# Fitting a minibinder to ribosomal protein uL23

How do you grip a surface where oily side chains sit among charges and exposed backbone? A binder has to cover the hydrophobic groups while offering partners to the polar ones it takes out of water. That is the problem posed by our site on uL23, a protein of the bacterial large ribosomal subunit.

Here is the target: MALKKSKNYLIKPILSEKAVGQQASNCYVFEVDKNSNKIEIGKAFKERYGIRSRKINIINIKGKKTRWGRFVGQTKNWKKAVVYLRKGDKIELAKF

And here is our starting binder, 92 residues long: SEDLEKFLVELRKFLIELVKKGEMSIEDAQNAQHYVNHYLESEENAKKVERYIKKLLKEGVSAREILRKVIKKFLGNDPRGKGLLELFEKYQ

Predicted starting complex, target first:
């Protein structure tokens, strides 16, 4: 059996409403591989952080015109995952 | 690379500050993170940026100023990069 090494589904941590103080939910946001699903993301999360997530929401972000300052740019399609933890659980956002 | 990871941590800190000050929506800040992450997915781009960061570190440039200089040098001709630079000026 070939060893599977495809654990790059959690690409990078993304800032969340929790990080900016706008939300009390115990959740973390990650950019994820655009071909990933909830099951794959959940397994990757548990492997990386050792904690089982409570819920995972996947959001496909469509590219759009954005305004940063006075400049308008075009963003790209990407996928993010909102990973909810049980009350009292925490992770450290370590470097990948 | 370790230097690139520290750069991305500083970017995250900067964007969080902007959202807290009302200068950027959280959605726009998340898209900005993705924009920079995507640029660095290219091995060529990552190597160029890492080399420049190492130069600036050797010169004693602060982490926040490294962030500004990298965005200016590599993303400064793109409207999104120009937008980030303008927000840098406004915040500072």
């Amino acid at each position: 059996m070939a060893l599977k090494k495809s654990k790059n589904y959690l690409i990078k941590p993304i800032l969340s409403e929790k990080a900016v103080g706008q939300q009390a939910s115990n959740c973390y946001v990650f950019e994820v591989d655009k071909n990933s699903n909830k099951i794959e993301i959940g397994k990757a999360f548990k492997e990386r952080y050792g904690i089982r997530s409570r819920k995972i929401n996947i959001i496909n972000i469509k590219g759009k015109k954005t305004r940063w300052g006075r400049f308008v740019g075009q963003t790209k399609n990407w996928k993010k995952a909102v990973v909810y933890l049980r009350k009292g659980d925490k992770i450290e956002l370590a470097k990948f | 690379s370790e230097d690139l990871e520290k750069f991305l941590v500083e970017l995250r800190k900067f964007l969080i500050e902007l959202v807290k000050k009302g200068e950027m929506s959280i959605e726009d800040a998340q898209n900005a993170q993705h924009y920079v992450n995507h640029y660095l997915e290219s091995e060529e781009n990552a190597k160029k940026v890492e080399r420049y960061i190492k130069k600036l570190l050797k010169e004693g440039v602060s982490a926040r100023e490294i962030l500004r200089k990298v965005i200016k040098k590599f993303l400064g001709n793109d409207p999104r990069g120009k937008g980030l630079l303008e927000l840098f000026e406004k915040y500072q």

Every structure and binding outcome here is a prediction, with no affinity measurement behind it.

Initially, the binder's first helix meets target Leu15 and Val20, its second runs from target Leu15 to Trp78 and Trp68, and its fifth lies against target Trp68 through Phe71. Each candidate is built on the best design so far, and its swaps are carried forward only if it improves on that design.

## Arginine 12 to tyrosine, isoleucine 16 to glutamate, glutamate 41 to alanine

From what the model says, these swaps likely diminish binding. Beforehand, binder Arg12 grazes target Leu15, binder Ile16 rests on target Leu15 and Val20, and binder Glu41 sits near the like-charged target Glu31. Putting a charge on that oily patch may cost more than relieving the repulsion gains, but no reliable structure emerges to check this.

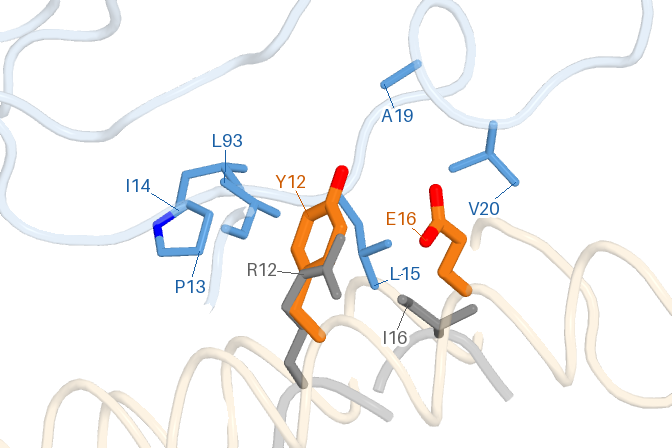
Arginine 12 to tyrosine and isoleucine 16 to glutamate, with old side chains gray, new ones orange, and target residues including Leu15 and Val20 blue. Throughout, dashed lines are the polar contacts of just the one model drawn; the text goes by what most predictions agree on, which may be fewer bonds.

## Arginine 12 to glutamate, lysine 20 to glutamate, aspartate 28 to leucine, glutamate 86 to valine

This candidate is predicted to be a far worse binder than the best design so far. Its placement is uncertain, but valine cannot keep the salt bridge from binder Glu86 to target Arg70, one plausible cost among several.

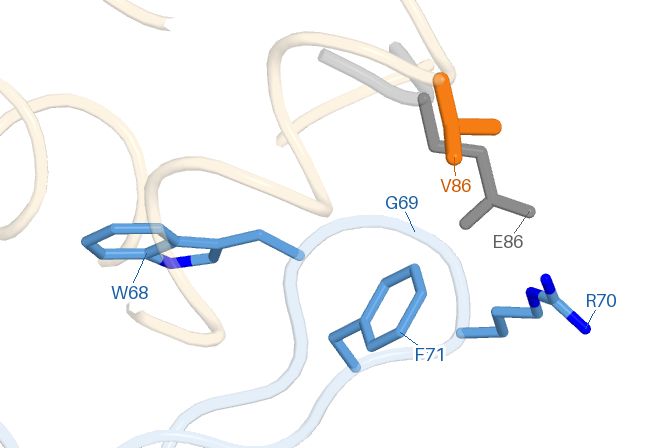
Glutamate 86 to valine, overlaid on the earlier pose, near target Arg70 and Phe71.

## Aspartate 28 to phenylalanine, asparagine 31 to glycine, glutamine 33 to phenylalanine, histidine 34 to leucine

With these swaps present, modelled binding appears greatly diminished. Binder Asn31, Gln33 and His34 originally hydrogen-bond to the target's Trp78, backbone and Glu31, respectively. No dependable complex results, perhaps because none of the replacements has a polar side chain.

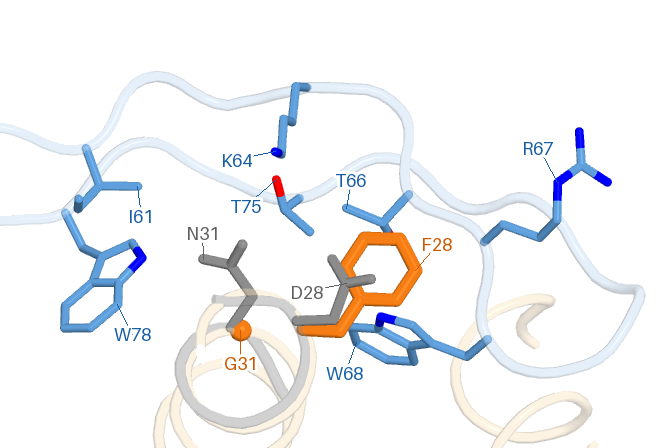
Aspartate 28 to phenylalanine and asparagine 31 to glycine, overlaid on the earlier pose, near target Trp68 and Trp78.

## Asparagine 31 to phenylalanine, alanine 32 to isoleucine, glycine 83 to proline

Placed in the best design so far, these swaps shift predicted binding unfavorably. The new contacts are unresolved. Phenylalanine gives up the hydrogen bond to target Trp78, isoleucine may crowd target Trp68, and proline may distort the binder's fifth helix.

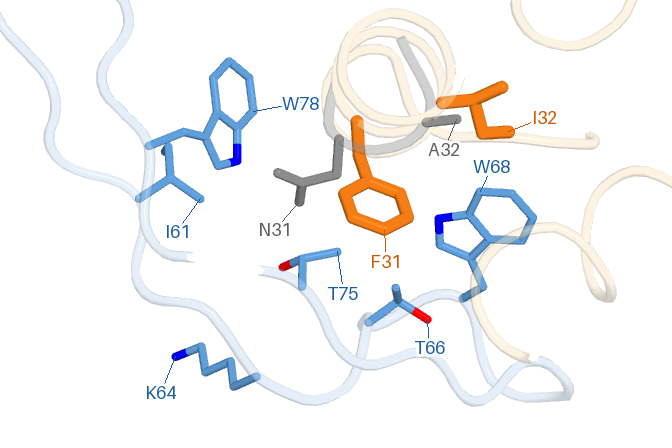
Asparagine 31 to phenylalanine and alanine 32 to isoleucine, beside target Trp68 and Trp78.

## Arginine 12 to threonine

This swap is predicted to make a much looser binder. Arg12 only brushes target Leu15, Ala19 and Leu93, and the variant cannot be placed reliably, so contacts hardly explain the drop. Short, branched threonine may lack the reach, or suit the helix poorly.

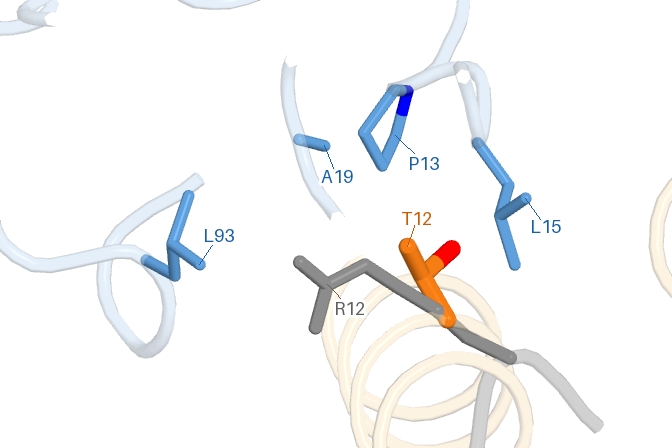
Arginine 12 to threonine, near target Leu15, Ala19 and Leu93.

## Tyrosine 35 to methionine, lysine 82 to valine, glutamate 86 to valine

Once these swaps are made, binding is expected to decrease. The original side chains touch target Trp68, Phe71 and Arg70, and the new arrangement is unclear. Again we remove the salt bridge, and two valines may also weaken the binder's fifth helix.

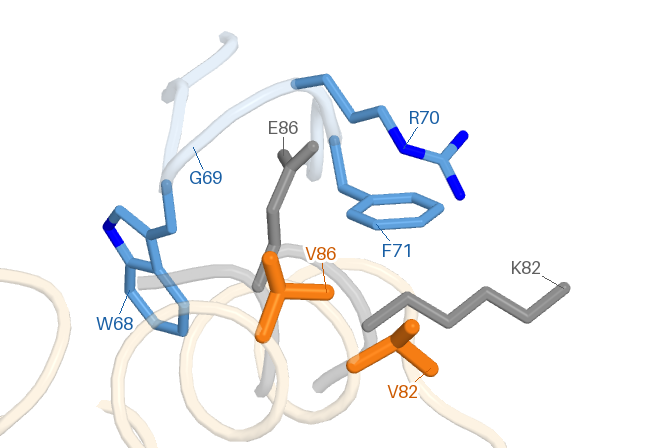
Glutamate 86 to valine and lysine 82 to valine, beside target Arg70 and Phe71.

## Isoleucine 16 to tryptophan, asparagine 31 to aspartate, histidine 34 to aspartate, arginine 80 to leucine

According to the model, this set likely diminishes binding sharply. We get no trustworthy pose, but binder His34 normally hydrogen-bonds to target Glu31, and an aspartate there could turn attraction into repulsion.

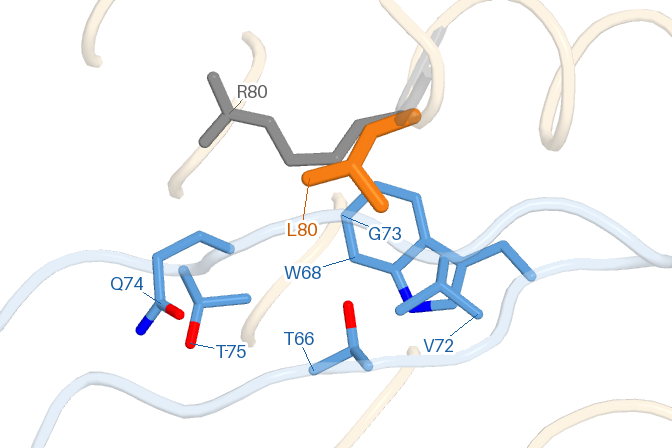
Arginine 80 to leucine, overlaid on the earlier pose, near target Trp68 and Gly73.

## Leucine 8 to isoleucine, lysine 20 to histidine, isoleucine 26 to threonine, tyrosine 35 to lysine

Toward our target, this candidate is computed to be a far worse binder. Binder Ile26 ordinarily covers target Leu15 through Glu17, and binder Tyr35 leans on target Trp68. More polar replacements may cover these surfaces poorly, though their placement is unresolved.

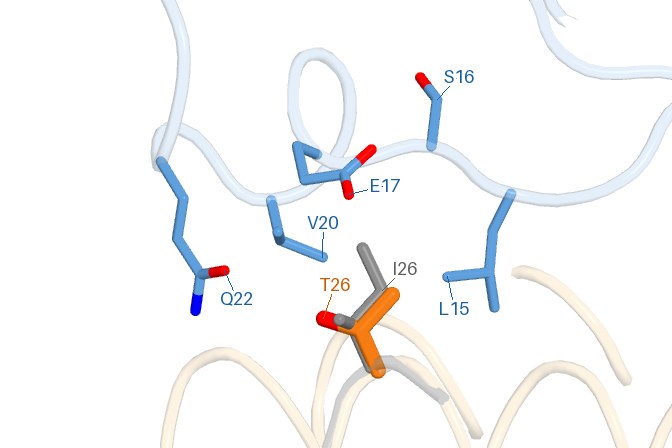
Isoleucine 26 to threonine, overlaid on the earlier pose, near target Leu15, Ser16 and Glu17.

## Lysine 82 to methionine

With methionine here, predicted binding appears essentially unaffected. Both side chains lie against target Phe71, suggesting that a long, flexible chain matters more than its charge. Lysine stays.

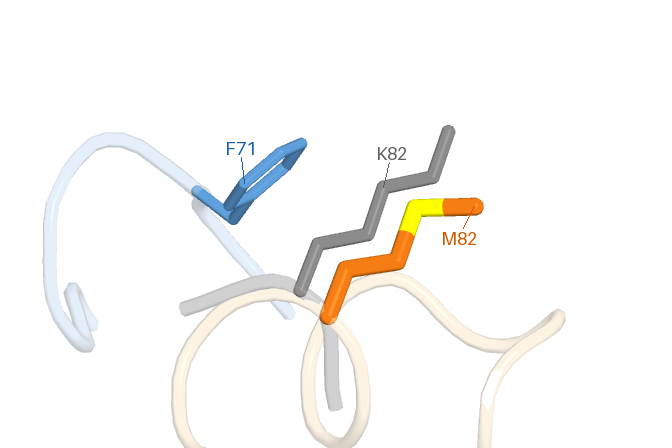
Lysine 82 to methionine, beside target Phe71.

## Lysine 20 to methionine, aspartate 28 to glutamate, alanine 29 to serine, glutamine 30 to phenylalanine

Added to the best design so far, these swaps shift computed binding strongly for the worse. Binder Gln30 hydrogen-bonds to target Lys80 and the backbone of target Leu15. A phenyl ring can do neither, which may help explain why no convincing complex emerges.

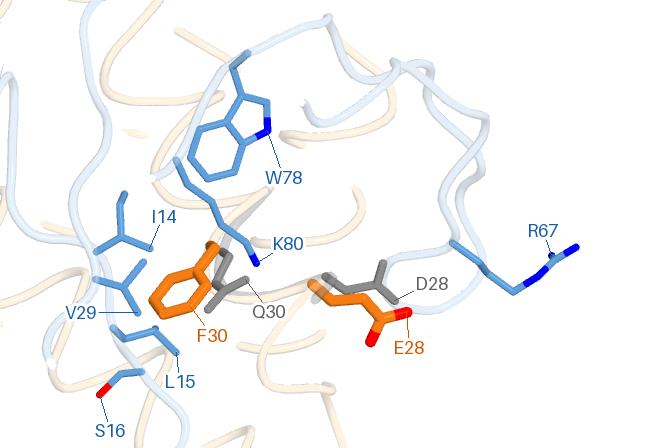
Glutamine 30 to phenylalanine and aspartate 28 to glutamate, overlaid on the earlier pose, near target Leu15, Trp78 and Lys80.

## Leucine 11 to phenylalanine, arginine 12 to tyrosine, isoleucine 16 to glutamate

Together, these swaps are predicted to make a tighter binder, and we carry them forward. Where arginine only grazed, binder Tyr12 settles against target Pro13, Ile14, Leu15 and Leu93, a hydrophobic patch suited to a ring. Binder Glu16 keeps contact with target Leu15 but loses Val20. Elsewhere, binder Glu5 gains a salt bridge to target Arg48, while some packing on target Leu15 and Trp68 goes.

We have already seen the swaps at 12 and 16 lose alongside glutamate 41 to alanine, so context matters. Binder Phe11 makes no steady target contact and may help by repositioning the first helix.

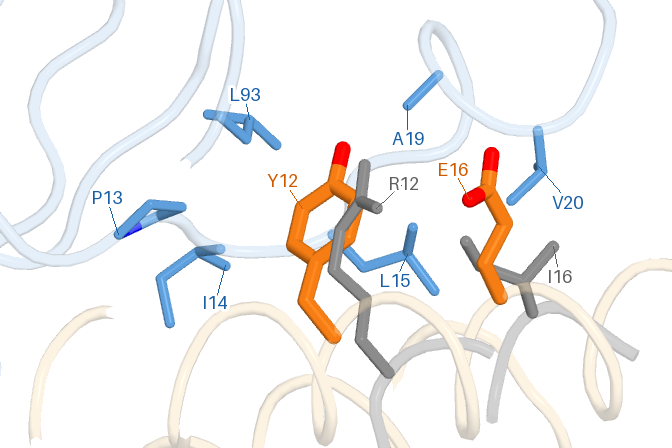
Arginine 12 to tyrosine and isoleucine 16 to glutamate, beside target Pro13, Ile14, Leu15 and Leu93.

## Histidine 38 to lysine, glutamate 41 to alanine, glutamate 59 to glutamine, arginine 80 to methionine

With these swaps made, binding is expected to increase, and all four stay. Binder Ala41 removes the like-charge pairing with target Glu31, and binder Met80 offers target Trp68 an uncharged neighbor. Against that, binder Lys38 brings positive charge near target Lys76, while binder Gln59 stays off the interface. The first helix also trades contacts with target Arg48 and Ala94 for Phe96. We cannot credit any single swap.

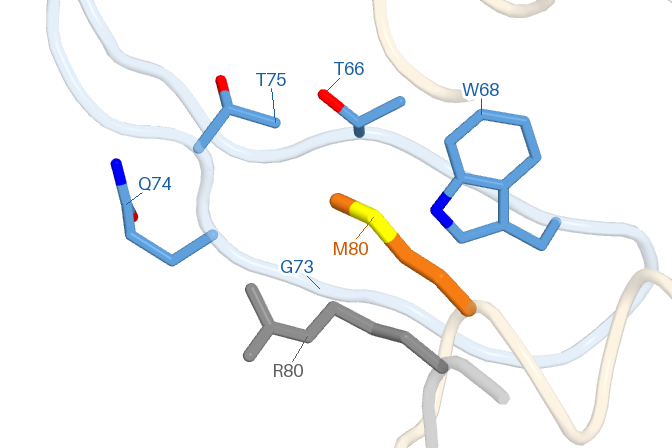
Arginine 80 to methionine, near target Trp68, Gly73 and Thr75.

## Isoleucine 26 to valine, methionine 80 to tyrosine, leucine 84 to isoleucine, glutamate 86 to leucine

The model says these swaps likely diminish binding greatly. Binder Val26 no longer reaches target Leu15, binder Leu86 forfeits the salt bridge to target Arg70, and binder Gln30 and Asn31 lose contacts with target Trp78. Extra packing around target Trp68, from binder Tyr80 and Ile84, apparently cannot compensate.

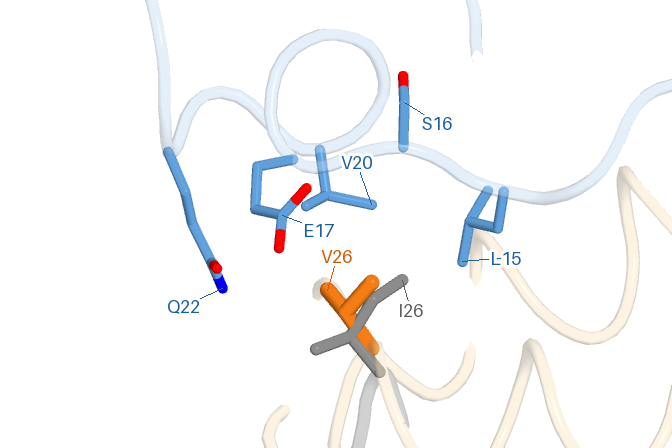
Isoleucine 26 to valine, beside target Leu15 and Glu17.

## Glutamate 5 to lysine, aspartate 28 to glycine, alanine 32 to glycine, glutamate 86 to valine

This candidate is modelled as a far worse binder than the best design so far. Binder Lys5 still meets target Phe96, but the glycines give up packing on target Thr66 and Trp68 and may loosen the second helix. The salt bridge to target Arg70 and the hydrogen bond to target Trp78 disappear too.

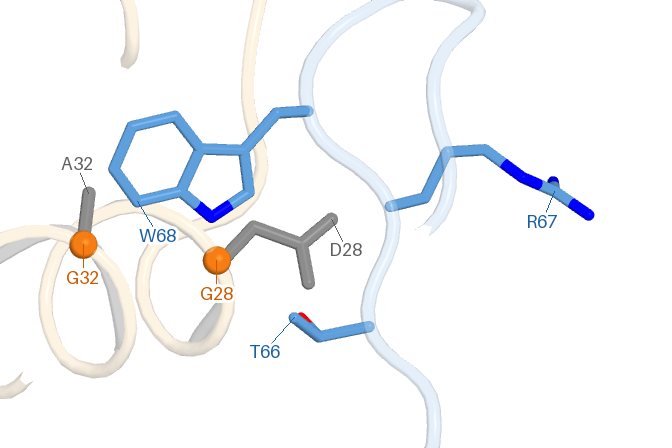
Aspartate 28 to glycine and alanine 32 to glycine, near target Thr66 and Trp68.

## Leucine 8 to tryptophan, leucine 15 to isoleucine, lysine 82 to arginine, glycine 83 to isoleucine

In the presence of these swaps, predicted binding appears much diminished. Binder Leu8 fits against target Lys12 and Phe96, and binder Gly83 skims target Trp68 and Phe71. Added bulk may crowd both spots, though we lack a reliable pose.

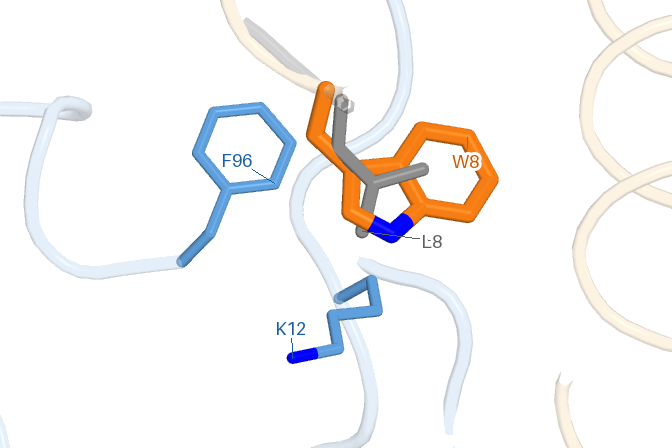
Leucine 8 to tryptophan, overlaid on the earlier pose, near target Lys12 and Phe96.

## Glutamate 16 to aspartate, isoleucine 26 to leucine, alanine 32 to arginine

These swaps, placed in the best design so far, shift modelled binding very unfavorably. The new side chains still reach target Leu15, Glu17 and Trp68, so their own contacts explain little. One clue is that binder Asn31 again loses its hydrogen bond to target Trp78.

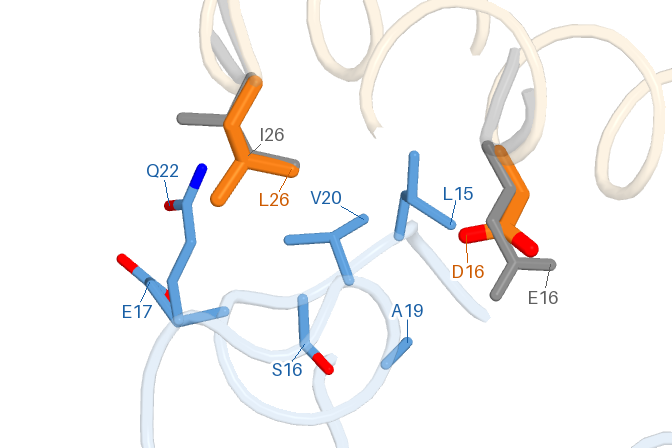
Isoleucine 26 to leucine and glutamate 16 to aspartate, beside target Leu15, Ser16 and Glu17.

## Tyrosine 35 to phenylalanine

Removing this hydroxyl is predicted to make a looser binder. Tyrosine lightly touches target Gln74, whereas phenylalanine has no steady partner. The hydroxyl may help position the ring, but so faint a contact is an incomplete explanation.

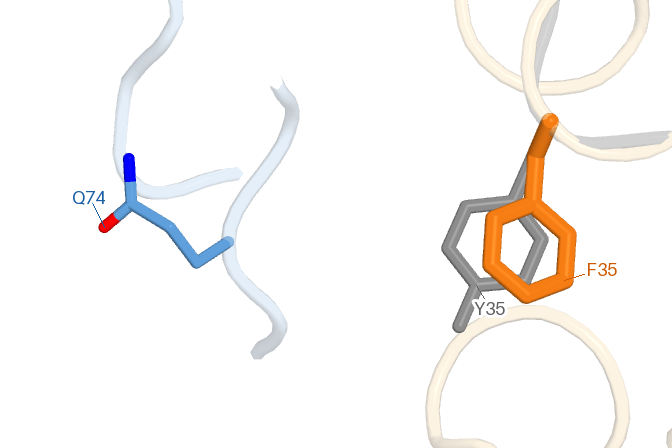
Tyrosine 35 to phenylalanine, near target Gln74.

## Alanine 32 to tryptophan, glutamine 33 to tyrosine, proline 79 to tryptophan

Once these rings are introduced, binding is expected to fall steeply. Binder Ala32 and Pro79 sit against target Trp68, Val72 and Gly73, where tryptophans may not fit, and tyrosine may break binder Gln33's hydrogen bond to the target backbone. The new geometry remains uncertain.

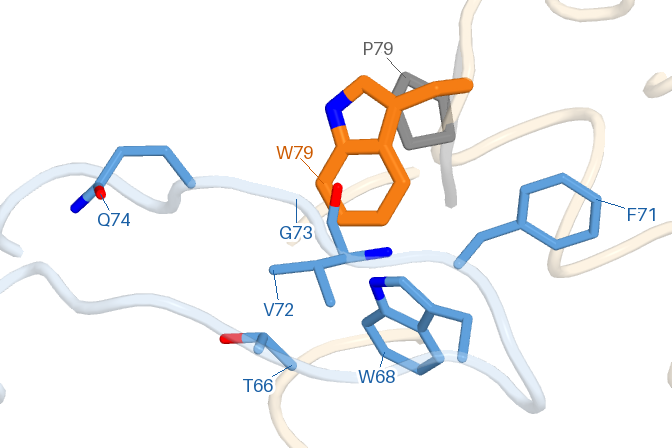
Proline 79 to tryptophan, overlaid on the earlier pose, near target Val72 and Gly73.

## Methionine 80 to leucine

From what the model says, this swap likely enhances binding, and we keep it. Methionine rests on target Trp68 alone, while leucine also meets Gly73 and Thr75, suggesting that its branched shape fits this corner better. Binder Leu84 now touches target Trp68 and binder Asp28 hydrogen-bonds to target Thr66, though binder His34 loses some packing on target Glu31. Leucine appeared here earlier in a losing group, which shows how companions can hide a useful swap.

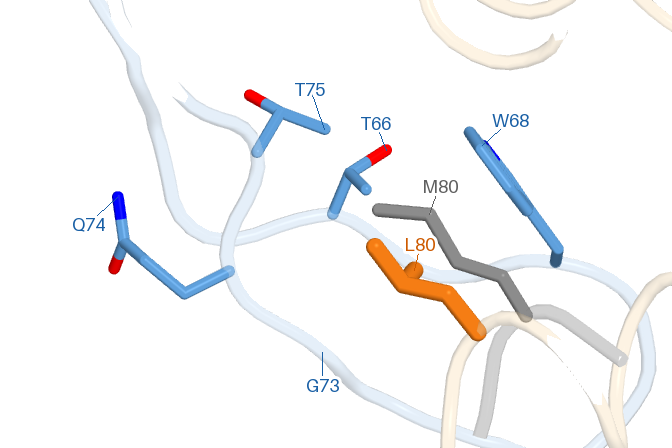
Methionine 80 to leucine, beside target Trp68, Gly73 and Thr75.

## The swaps carried forward

That candidate is our best overall, predicted to bind far better than the start, with a confidently modelled interface. Its new residues are Phe11, Tyr12, Glu16, Lys38, Ala41, Gln59 and Leu80.

Here is its sequence: SEDLEKFLVEFYKFLEELVKKGEMSIEDAQNAQHYVNKYLASEENAKKVERYIKKLLKQGVSAREILRKVIKKFLGNDPLGKGLLELFEKYQ

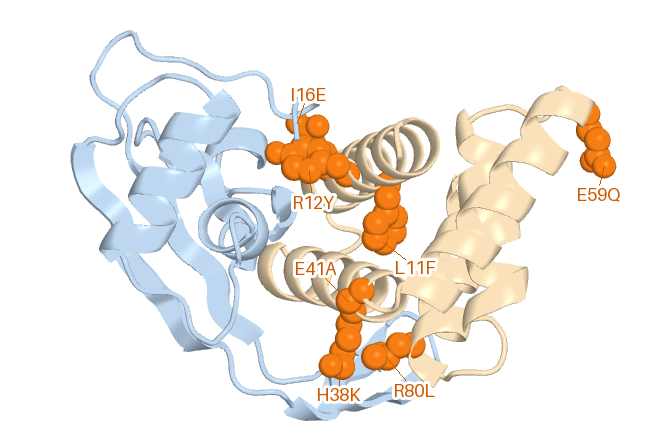
The whole final complex, with the target pale blue, the binder pale orange, and side chains that differ from the start as orange spheres.

So what does this target want? The predictions favor hydrophobic cover in two places. Around target Leu15, that means binder Tyr12, in company with Phe11, plus Val19 and Ile26. Around target Trp68, it means leucines at binder positions 80 and 84, a small Ala32, and Tyr35 with its hydroxyl.

Between those patches, they favor polar side chains: binder Gln30 and Gln33 for the target backbone, Asp28 for target Thr66, Asn31 for target Trp78, and His34 and Asn37 for target Glu31. At the edge, binder Glu86 pairs with target Arg70, and position 82 accepts lysine or methionine.

They disfavor threonine at binder position 12 and phenylalanine at 35. More tentatively, since these swaps come in groups, they argue against placing acids near target Glu31, removing the salt bridge, putting glycine or bulk at binder position 32, and trading the central hydrogen bonds for oily side chains.